Biochemist: The target is a DUF4926 domain-containing protein from Acidithiobacillus, possibly just one domain of it: MIQELDTVILVQDYPDRGLVKGELGAVVMVHDGGKAFEVEFVTLAGDTLGVLTLPADEVRPISTRDVPHVRVA

The starting design is an 87-residue minibinder: GKTILVELTDENYEVVDKLLENYRESGEDEGEIKIGKYTLKWKKAIGNYIEALIKYPDPEDKSKIVAVLFRFTENLELISETAMEIR

Structure prediction before any mutation:
Amino acid sequence: MIQELDTVILVQDYPDRGLVKGELGAVVMVHDGGKAFEVEFVTLAGDTLGVLTLPADEVRPISTRDVPHVRVA
Amino acid sequence: GKTILVELTDENYEVVDKLLENYRESGEDEGEIKIGKYTLKWKKAIGNYIEALIKYPDPEDKSKIVAVLFRFTENLELISETAMEIR
């Protein structure tokens, strides 16, 4: 079960927010018993890219099998 | 979305400093404490960053939560700070 401060991965693009599938975010709040999450995305320089309310099916937990990549925002 | 970014307060910085002291004293990779109205959590994240989250009811609207997410390097140097109001 995804909890606050877990790292989650976007499973789709959000072009209106400049975010893409595979972005890593931190869970700030769990909504509706885990049906949705508040998630923050930030650059390495500490600039907030956005905070999104995401349905549970639009994120997945990070896995030990994931290979991280960087993208210039 | 319903979430809006807000400005941090001086008290936010004071409270997270107490959270970081608790982190240093515990030596644990995660933890949770309460100080007055604040609920405080920390967790070591991927890349050895320390994420610190403080939450408290919005003083102007108790149906809303103020959340402040800090990120620190493993040497506790501040990387980011984001304060938000969530319904």

How does it sit on the target?

Structural biologist: All structures and binding effects here are computed estimates, untested by experiment. The binder presents a face made of strands. Its Leu53, Ile65, Met84 and Ile86 cover hydrophobic target residues, including Leu5, Val28, Met29 and Val51. Binder Lys41 and Lys55 form salt bridges with target Glu4, while Lys43 pairs with target Asp6 and Arg71 with target Glu40.

Biochemist: Binder Val66, on strand 4, has no stable contact with the target. Is the V66I variant a poorer binder than the starting design?

Structural biologist: No, it is predicted to be equivalent. Isoleucine makes no lasting contact either, so the starting design remains the parent, the design on which mutations are made.

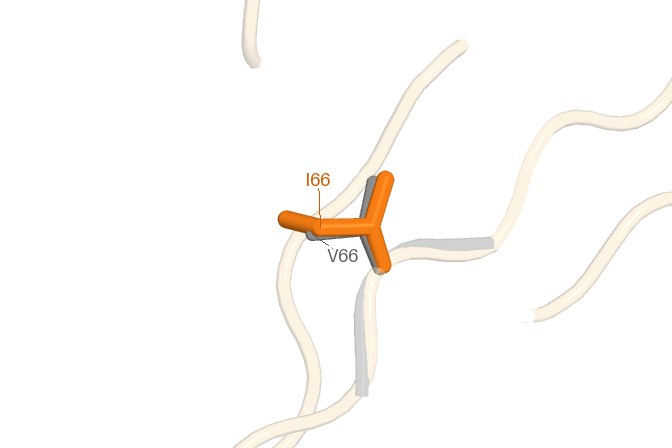
V66I is shown with the old side chain gray and the new one orange; target residues, blue in the close-ups, are too distant to appear here. The close-ups each come from a single predicted structure, whose polar contacts are dashed; the discussion ignores those that don't recur across predictions.

Biochemist: Binder Glu51, on strand 3, only grazes target Leu5 and Ala26. Is binding lost with E51L?

Structural biologist: No, predicted binding improves. Leucine settles against both residues, probably because this nonpolar patch suits a hydrocarbon side chain better than a carboxylate, which is costly to withdraw from water. The E51L variant becomes the parent.

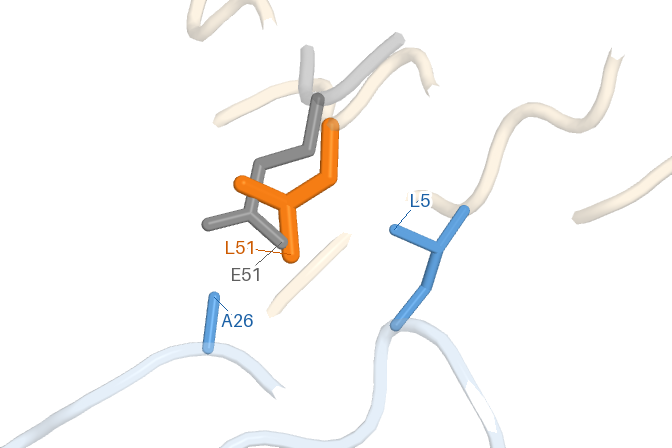
E51L is shown beside target Leu5 and Ala26.

Biochemist: In this parent, Val66 still makes no stable target contact. Gain, loss or no change from V66I now?

Structural biologist: Essentially no predicted change. The extra carbon again finds no partner on the target, and valine stays.

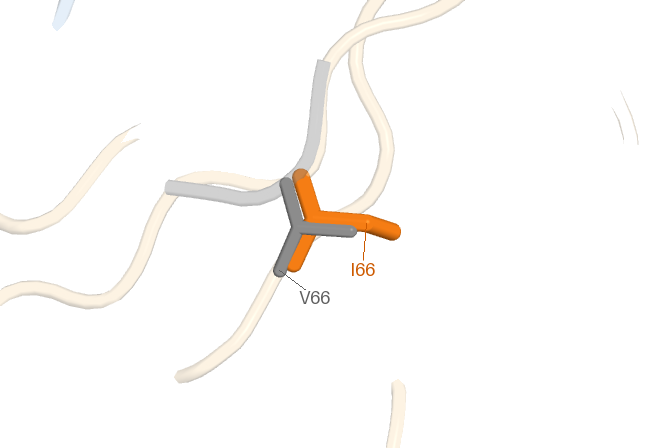
V66I is shown with no target residue near enough to draw.

Biochemist: Binder Ala67, on strand 4, just brushes target Val28. Does the A67I variant bind more tightly than the parent?

Structural biologist: No, modelled binding is essentially unchanged. Isoleucine rests against target Val28 and Met29, and binder Leu69 also reaches Val28, but binder Ile65 loses Met29. The gains and the loss may cancel, and alanine stays.

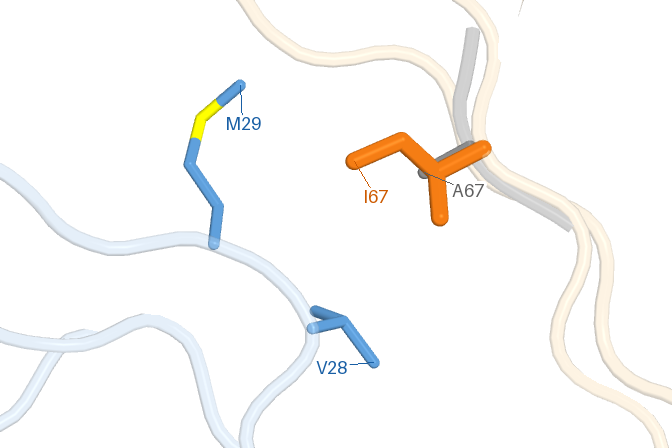
A67I is shown with target Val28 and Met29.

Biochemist: Binder Arg71, on strand 4, forms a salt bridge with target Glu40, hydrogen-bonds to its backbone and lies against target Val42. Does R71H leave the target more firmly bound?

Structural biologist: No, less firmly in the prediction. Histidine still touches Val42 and hydrogen-bonds to Glu40, but the salt bridge goes, and binder Thr82 no longer rests against Glu40. A shorter, mostly neutral side chain probably serves this acidic site less well.

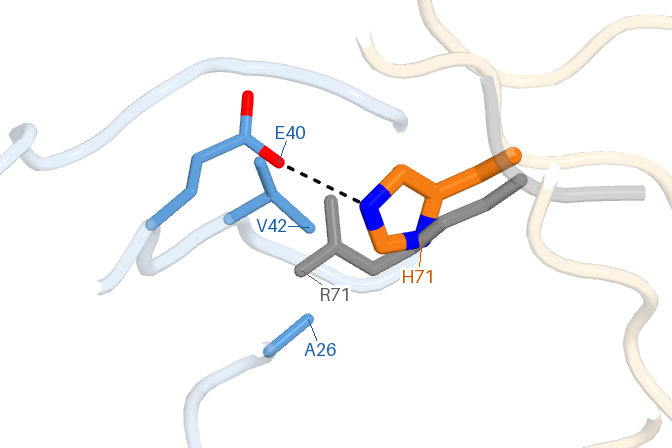
R71H is shown with target Ala26, Glu40 and Val42.

Biochemist: Binder Lys43, on strand 2, touches target Leu5 and pairs with Asp6. Is the K43T variant a poorer binder than the parent?

Structural biologist: No, the prediction makes it about equivalent. Threonine keeps the Leu5 contact, which binder Lys41 now shares, while the salt bridge and binder Thr82's hydrogen bond to target Thr48 disappear. The bridge may be worth little, or the added contact may compensate. Lysine stays.

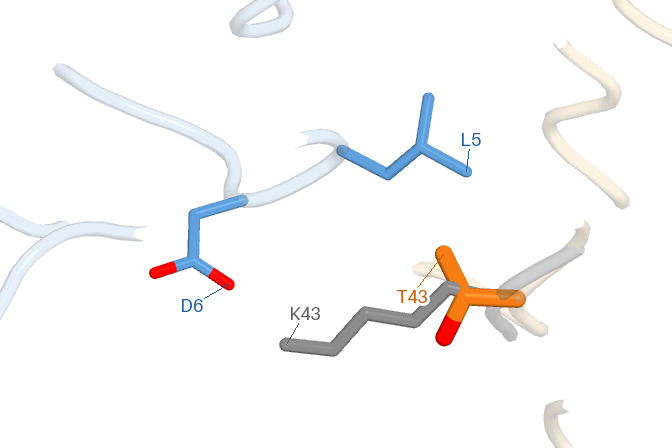
K43T is shown with target Leu5 and Asp6.

Biochemist: Back at binder Ala67, with its faint contact to target Val28, is binding lost with A67K?

Structural biologist: Yes, predicted binding declines. Lysine pairs with target Glu4 and hydrogen-bonds to the Val28 backbone. However, binder Lys55 loses its own bridge to Glu4, and binder Leu53 and Ile65 lose Val28 and Met29, respectively. The new charge seems to displace existing interactions.

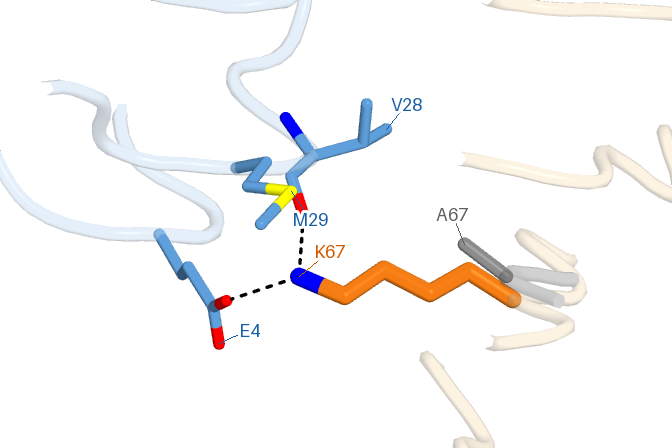
A67K is shown with target Glu4, Val28 and Met29.

Biochemist: Binder Thr82, on strand 5, rests against target Glu40 and hydrogen-bonds to it and to Thr48. Gain, loss or no change from T82Y?

Structural biologist: A large predicted loss. Tyrosine touches both residues but hydrogen-bonds to neither. Its rigid ring probably covers these polar groups without placing its hydroxyl where they can use it.

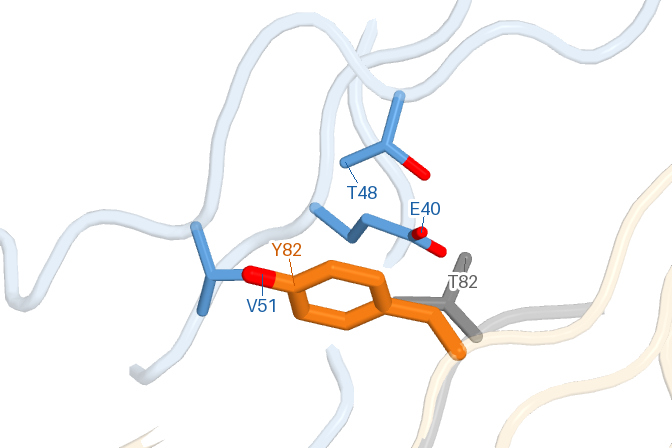
T82Y is shown with target Glu40, Thr48 and Val51.

Biochemist: Binder Ile50, on strand 3, has no persistent target contact. Does the I50L variant bind more tightly?

Structural biologist: No, computed binding is about the same. Leucine is similar in size and chemistry and doesn't engage the target either, so the parent stands.

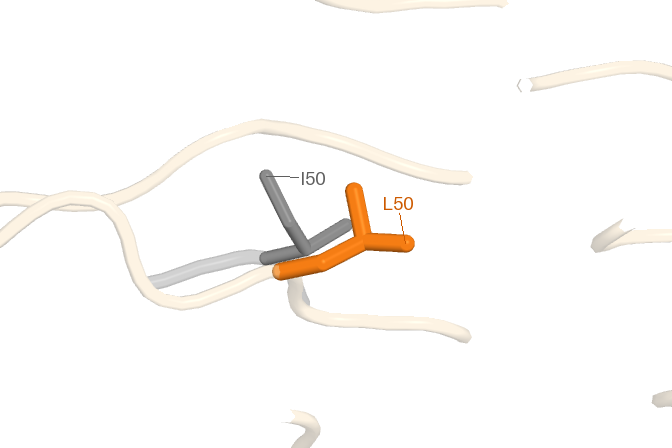
I50L is shown with no target residue in drawing range.

Biochemist: Binder Tyr13, on helix 1, also lacks a regular partner on the target. Does Y13K make the hold any firmer?

Structural biologist: No, it is expected to be about as firm. Despite the target's many acidic residues, lysine finds no partner from here, which may explain why the added charge doesn't help. Tyrosine stays.

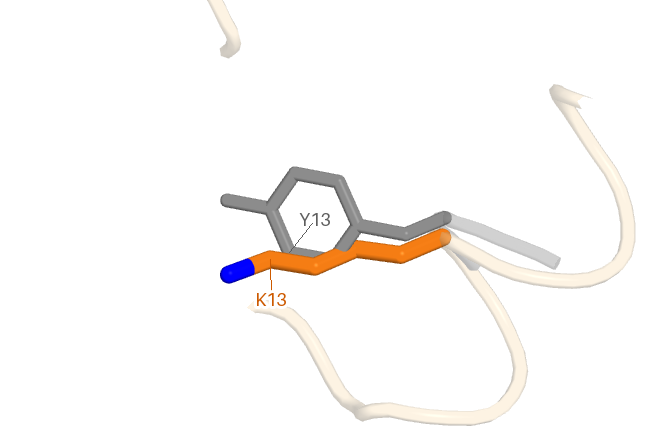
Y13K is shown with no target residue close enough to appear.

Biochemist: Return to binder Thr82 and its hydrogen bonds to target Glu40 and Thr48. Is the T82R variant a poorer binder than the parent?

Structural biologist: No, it is predicted to be a better one. Arginine keeps the Thr48 hydrogen bond and lies against Glu40, while binder Lys41 gains contact with target Leu5. Flexibility probably lets arginine reach Thr48 where tyrosine cannot. Its charge may also suit Glu40, although no salt bridge appears. T82R joins E51L in the parent.

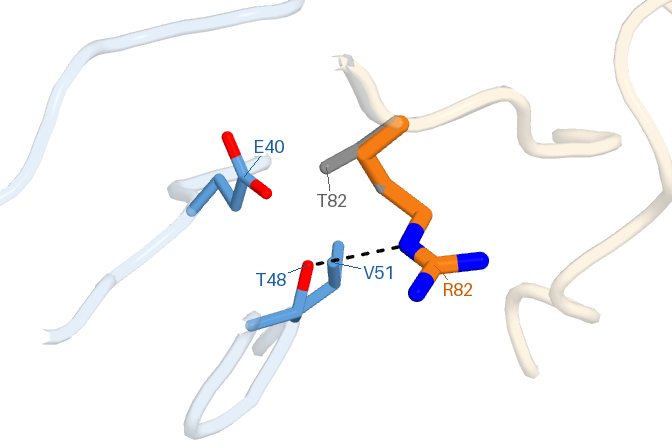
T82R is shown with target Glu40, Thr48 and Val51.

Biochemist: With binder Arg82 now against target Glu40 and bonded to Thr48, is binding lost with R82W?

Structural biologist: Yes, predicted binding falls sharply. Tryptophan touches target Val28, Glu40, Thr48 and Val51 and hydrogen-bonds to Glu40. Yet the Thr48 hydrogen bond goes, as do those from binder Thr3 to target Glu38 and binder Arg71 to the Glu40 backbone. The bulky ring apparently makes its contacts at its neighbours' expense.

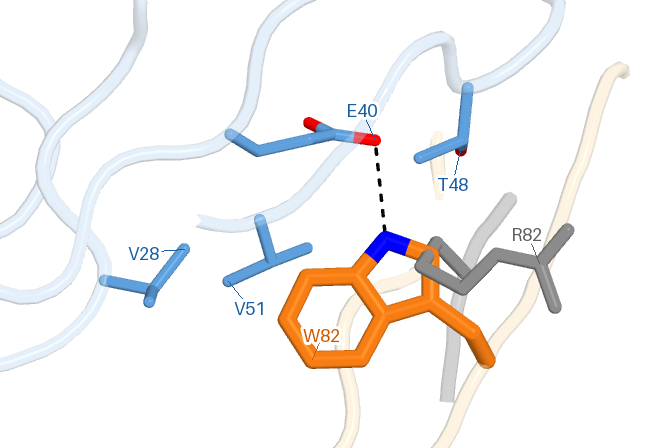
R82W is shown with target Val28, Glu40, Thr48 and Val51.

Biochemist: Binder Met84, on strand 5, nestles against target Val28 and Val51. Gain, loss or no change from M84Y?

Structural biologist: A predicted loss. Tyrosine keeps Val51 but trades Val28 for contact and a hydrogen bond with target Glu40. Binder Arg82 loses its contact with Glu40, and binder Arg71 its backbone hydrogen bond there, suggesting that the ring intrudes on an occupied site.

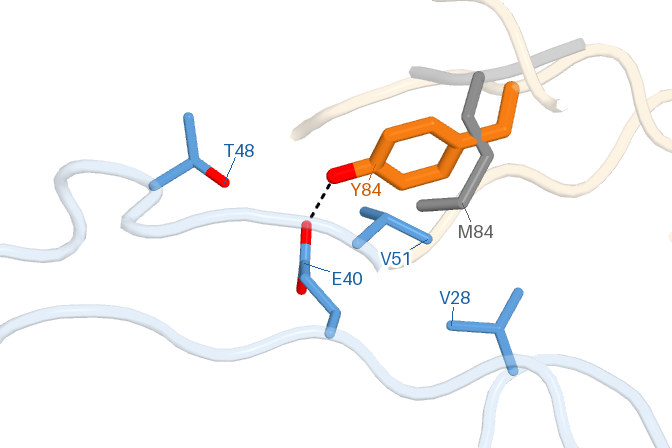
M84Y is shown with target Val28, Glu40, Thr48 and Val51.

Biochemist: In the parent, Arg71 holds target Glu40 by both side chain and backbone, and touches Val42. Does the R71K variant bind more tightly?

Structural biologist: No, modelled binding is far weaker. Lysine keeps the charge but makes no lasting target contact. Together with the histidine result, this suggests that the site needs arginine's reach and its several hydrogen-bond donors.

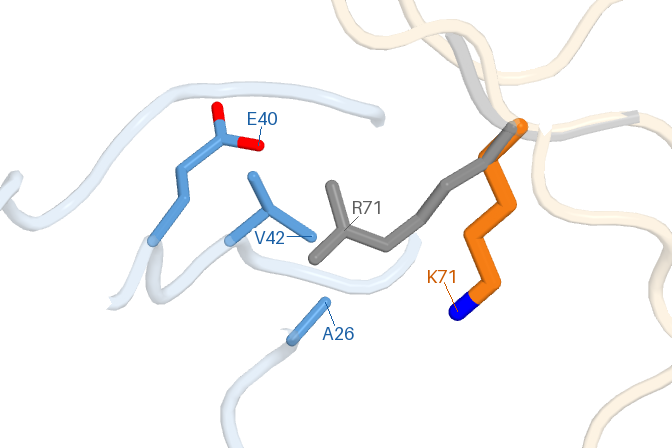
R71K is shown with target Ala26, Glu40 and Val42.

Biochemist: Binder Leu69, on strand 4, leans on target Glu40. Does L69Q leave the target more firmly bound?

Structural biologist: No, much less firmly in the prediction. Glutamine touches target Val28 instead, binder Arg71 loses its hydrogen bond to the Glu40 backbone, and binder Leu51 loses target Ala26. Leucine may supply a nonpolar support for these neighbours that an amide cannot.

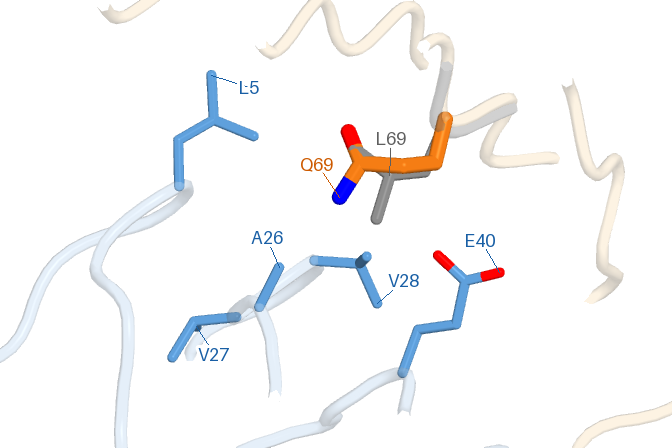
L69Q is shown with target Leu5, Ala26, Val27, Val28 and Glu40.

Biochemist: Binder Trp42, on strand 2, makes only glancing contact with target Leu5. Is the W42L variant a poorer binder?

Structural biologist: Yes, it is predicted to be far poorer. The variant cannot be placed reliably on the target, so contacts don't explain the result. Tryptophan may support the binder's own fold, but that is conjecture.

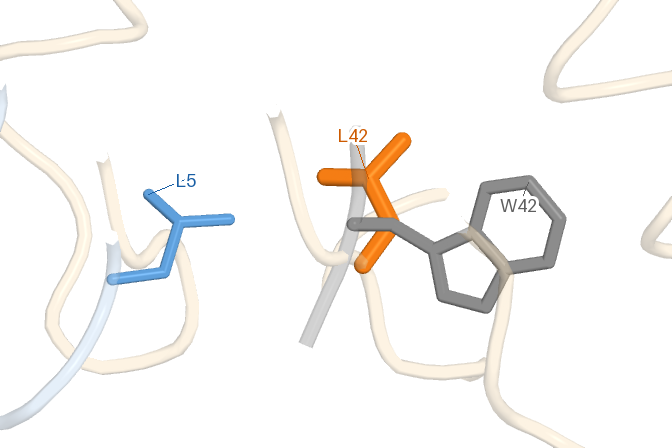
W42L is shown laid onto the parent's pose, beside target Leu5.

Biochemist: Consider binder Met84 again, against target Val28 and Val51. Is binding lost with M84F?

Structural biologist: Yes, predicted binding drops steeply. Phenylalanine keeps both valines and reaches target Glu40, but binder Arg82 loses Glu40, and binder Lys41 and Leu51 lose target Leu5 and Ala26, respectively. As with tyrosine, a rigid ring probably fits less well than flexible methionine. The contacts don't explain why phenylalanine fares worse than tyrosine.

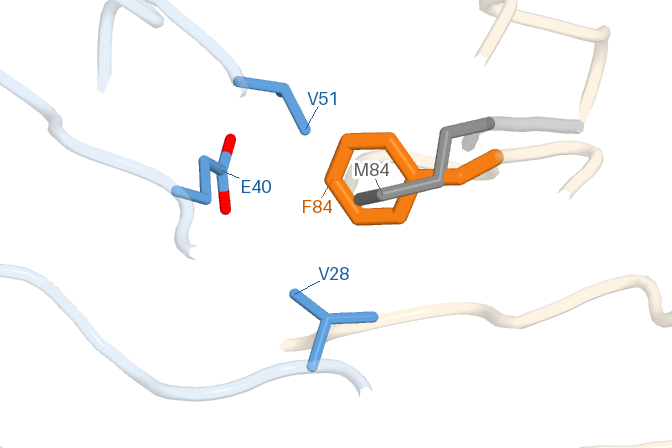
M84F is shown with target Val28, Glu40 and Val51.

Biochemist: Which design comes out best overall?

Structural biologist: The E51L/T82R variant, which has a confidently modelled interface and is predicted to bind far better than the starting design: GKTILVELTDENYEVVDKLLENYRESGEDEGEIKIGKYTLKWKKAIGNYILALIKYPDPEDKSKIVAVLFRFTENLELISERAMEIR

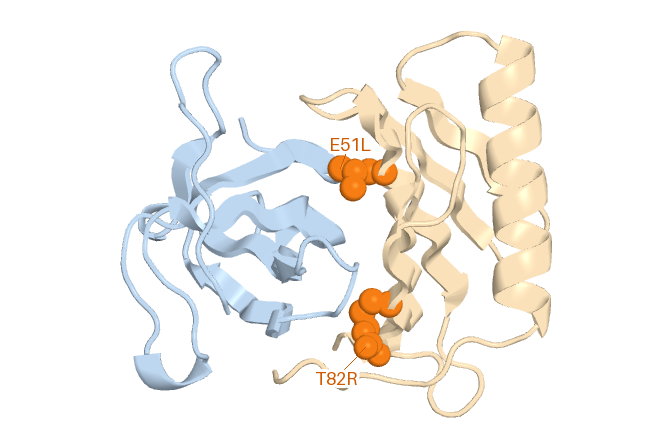
The whole complex is shown with the target pale blue, the binder pale orange and the E51L/T82R side chains as orange spheres.

Biochemist: So what does this target want from a binder?

Structural biologist: The predictions favor nonaromatic, hydrophobic side chains over its nonpolar surface: binder Leu51 against target Leu5 and Ala26, and binder Met84 against target Val28 and Val51. Around target Glu40, they favor binder Leu69 for nonpolar contact, Arg71 for a salt bridge and backbone hydrogen bond, and Arg82, which also hydrogen-bonds to target Thr48.

They disfavor aromatic rings at binder positions 82 and 84, histidine or lysine at 71, glutamine at 69, lysine at 67 and leucine in place of Trp42. The mutations tried away from the interface, at 13, 50 and 66, make little predicted difference, as do K43T and A67I. New contacts seem most useful when they leave the neighbouring interactions intact.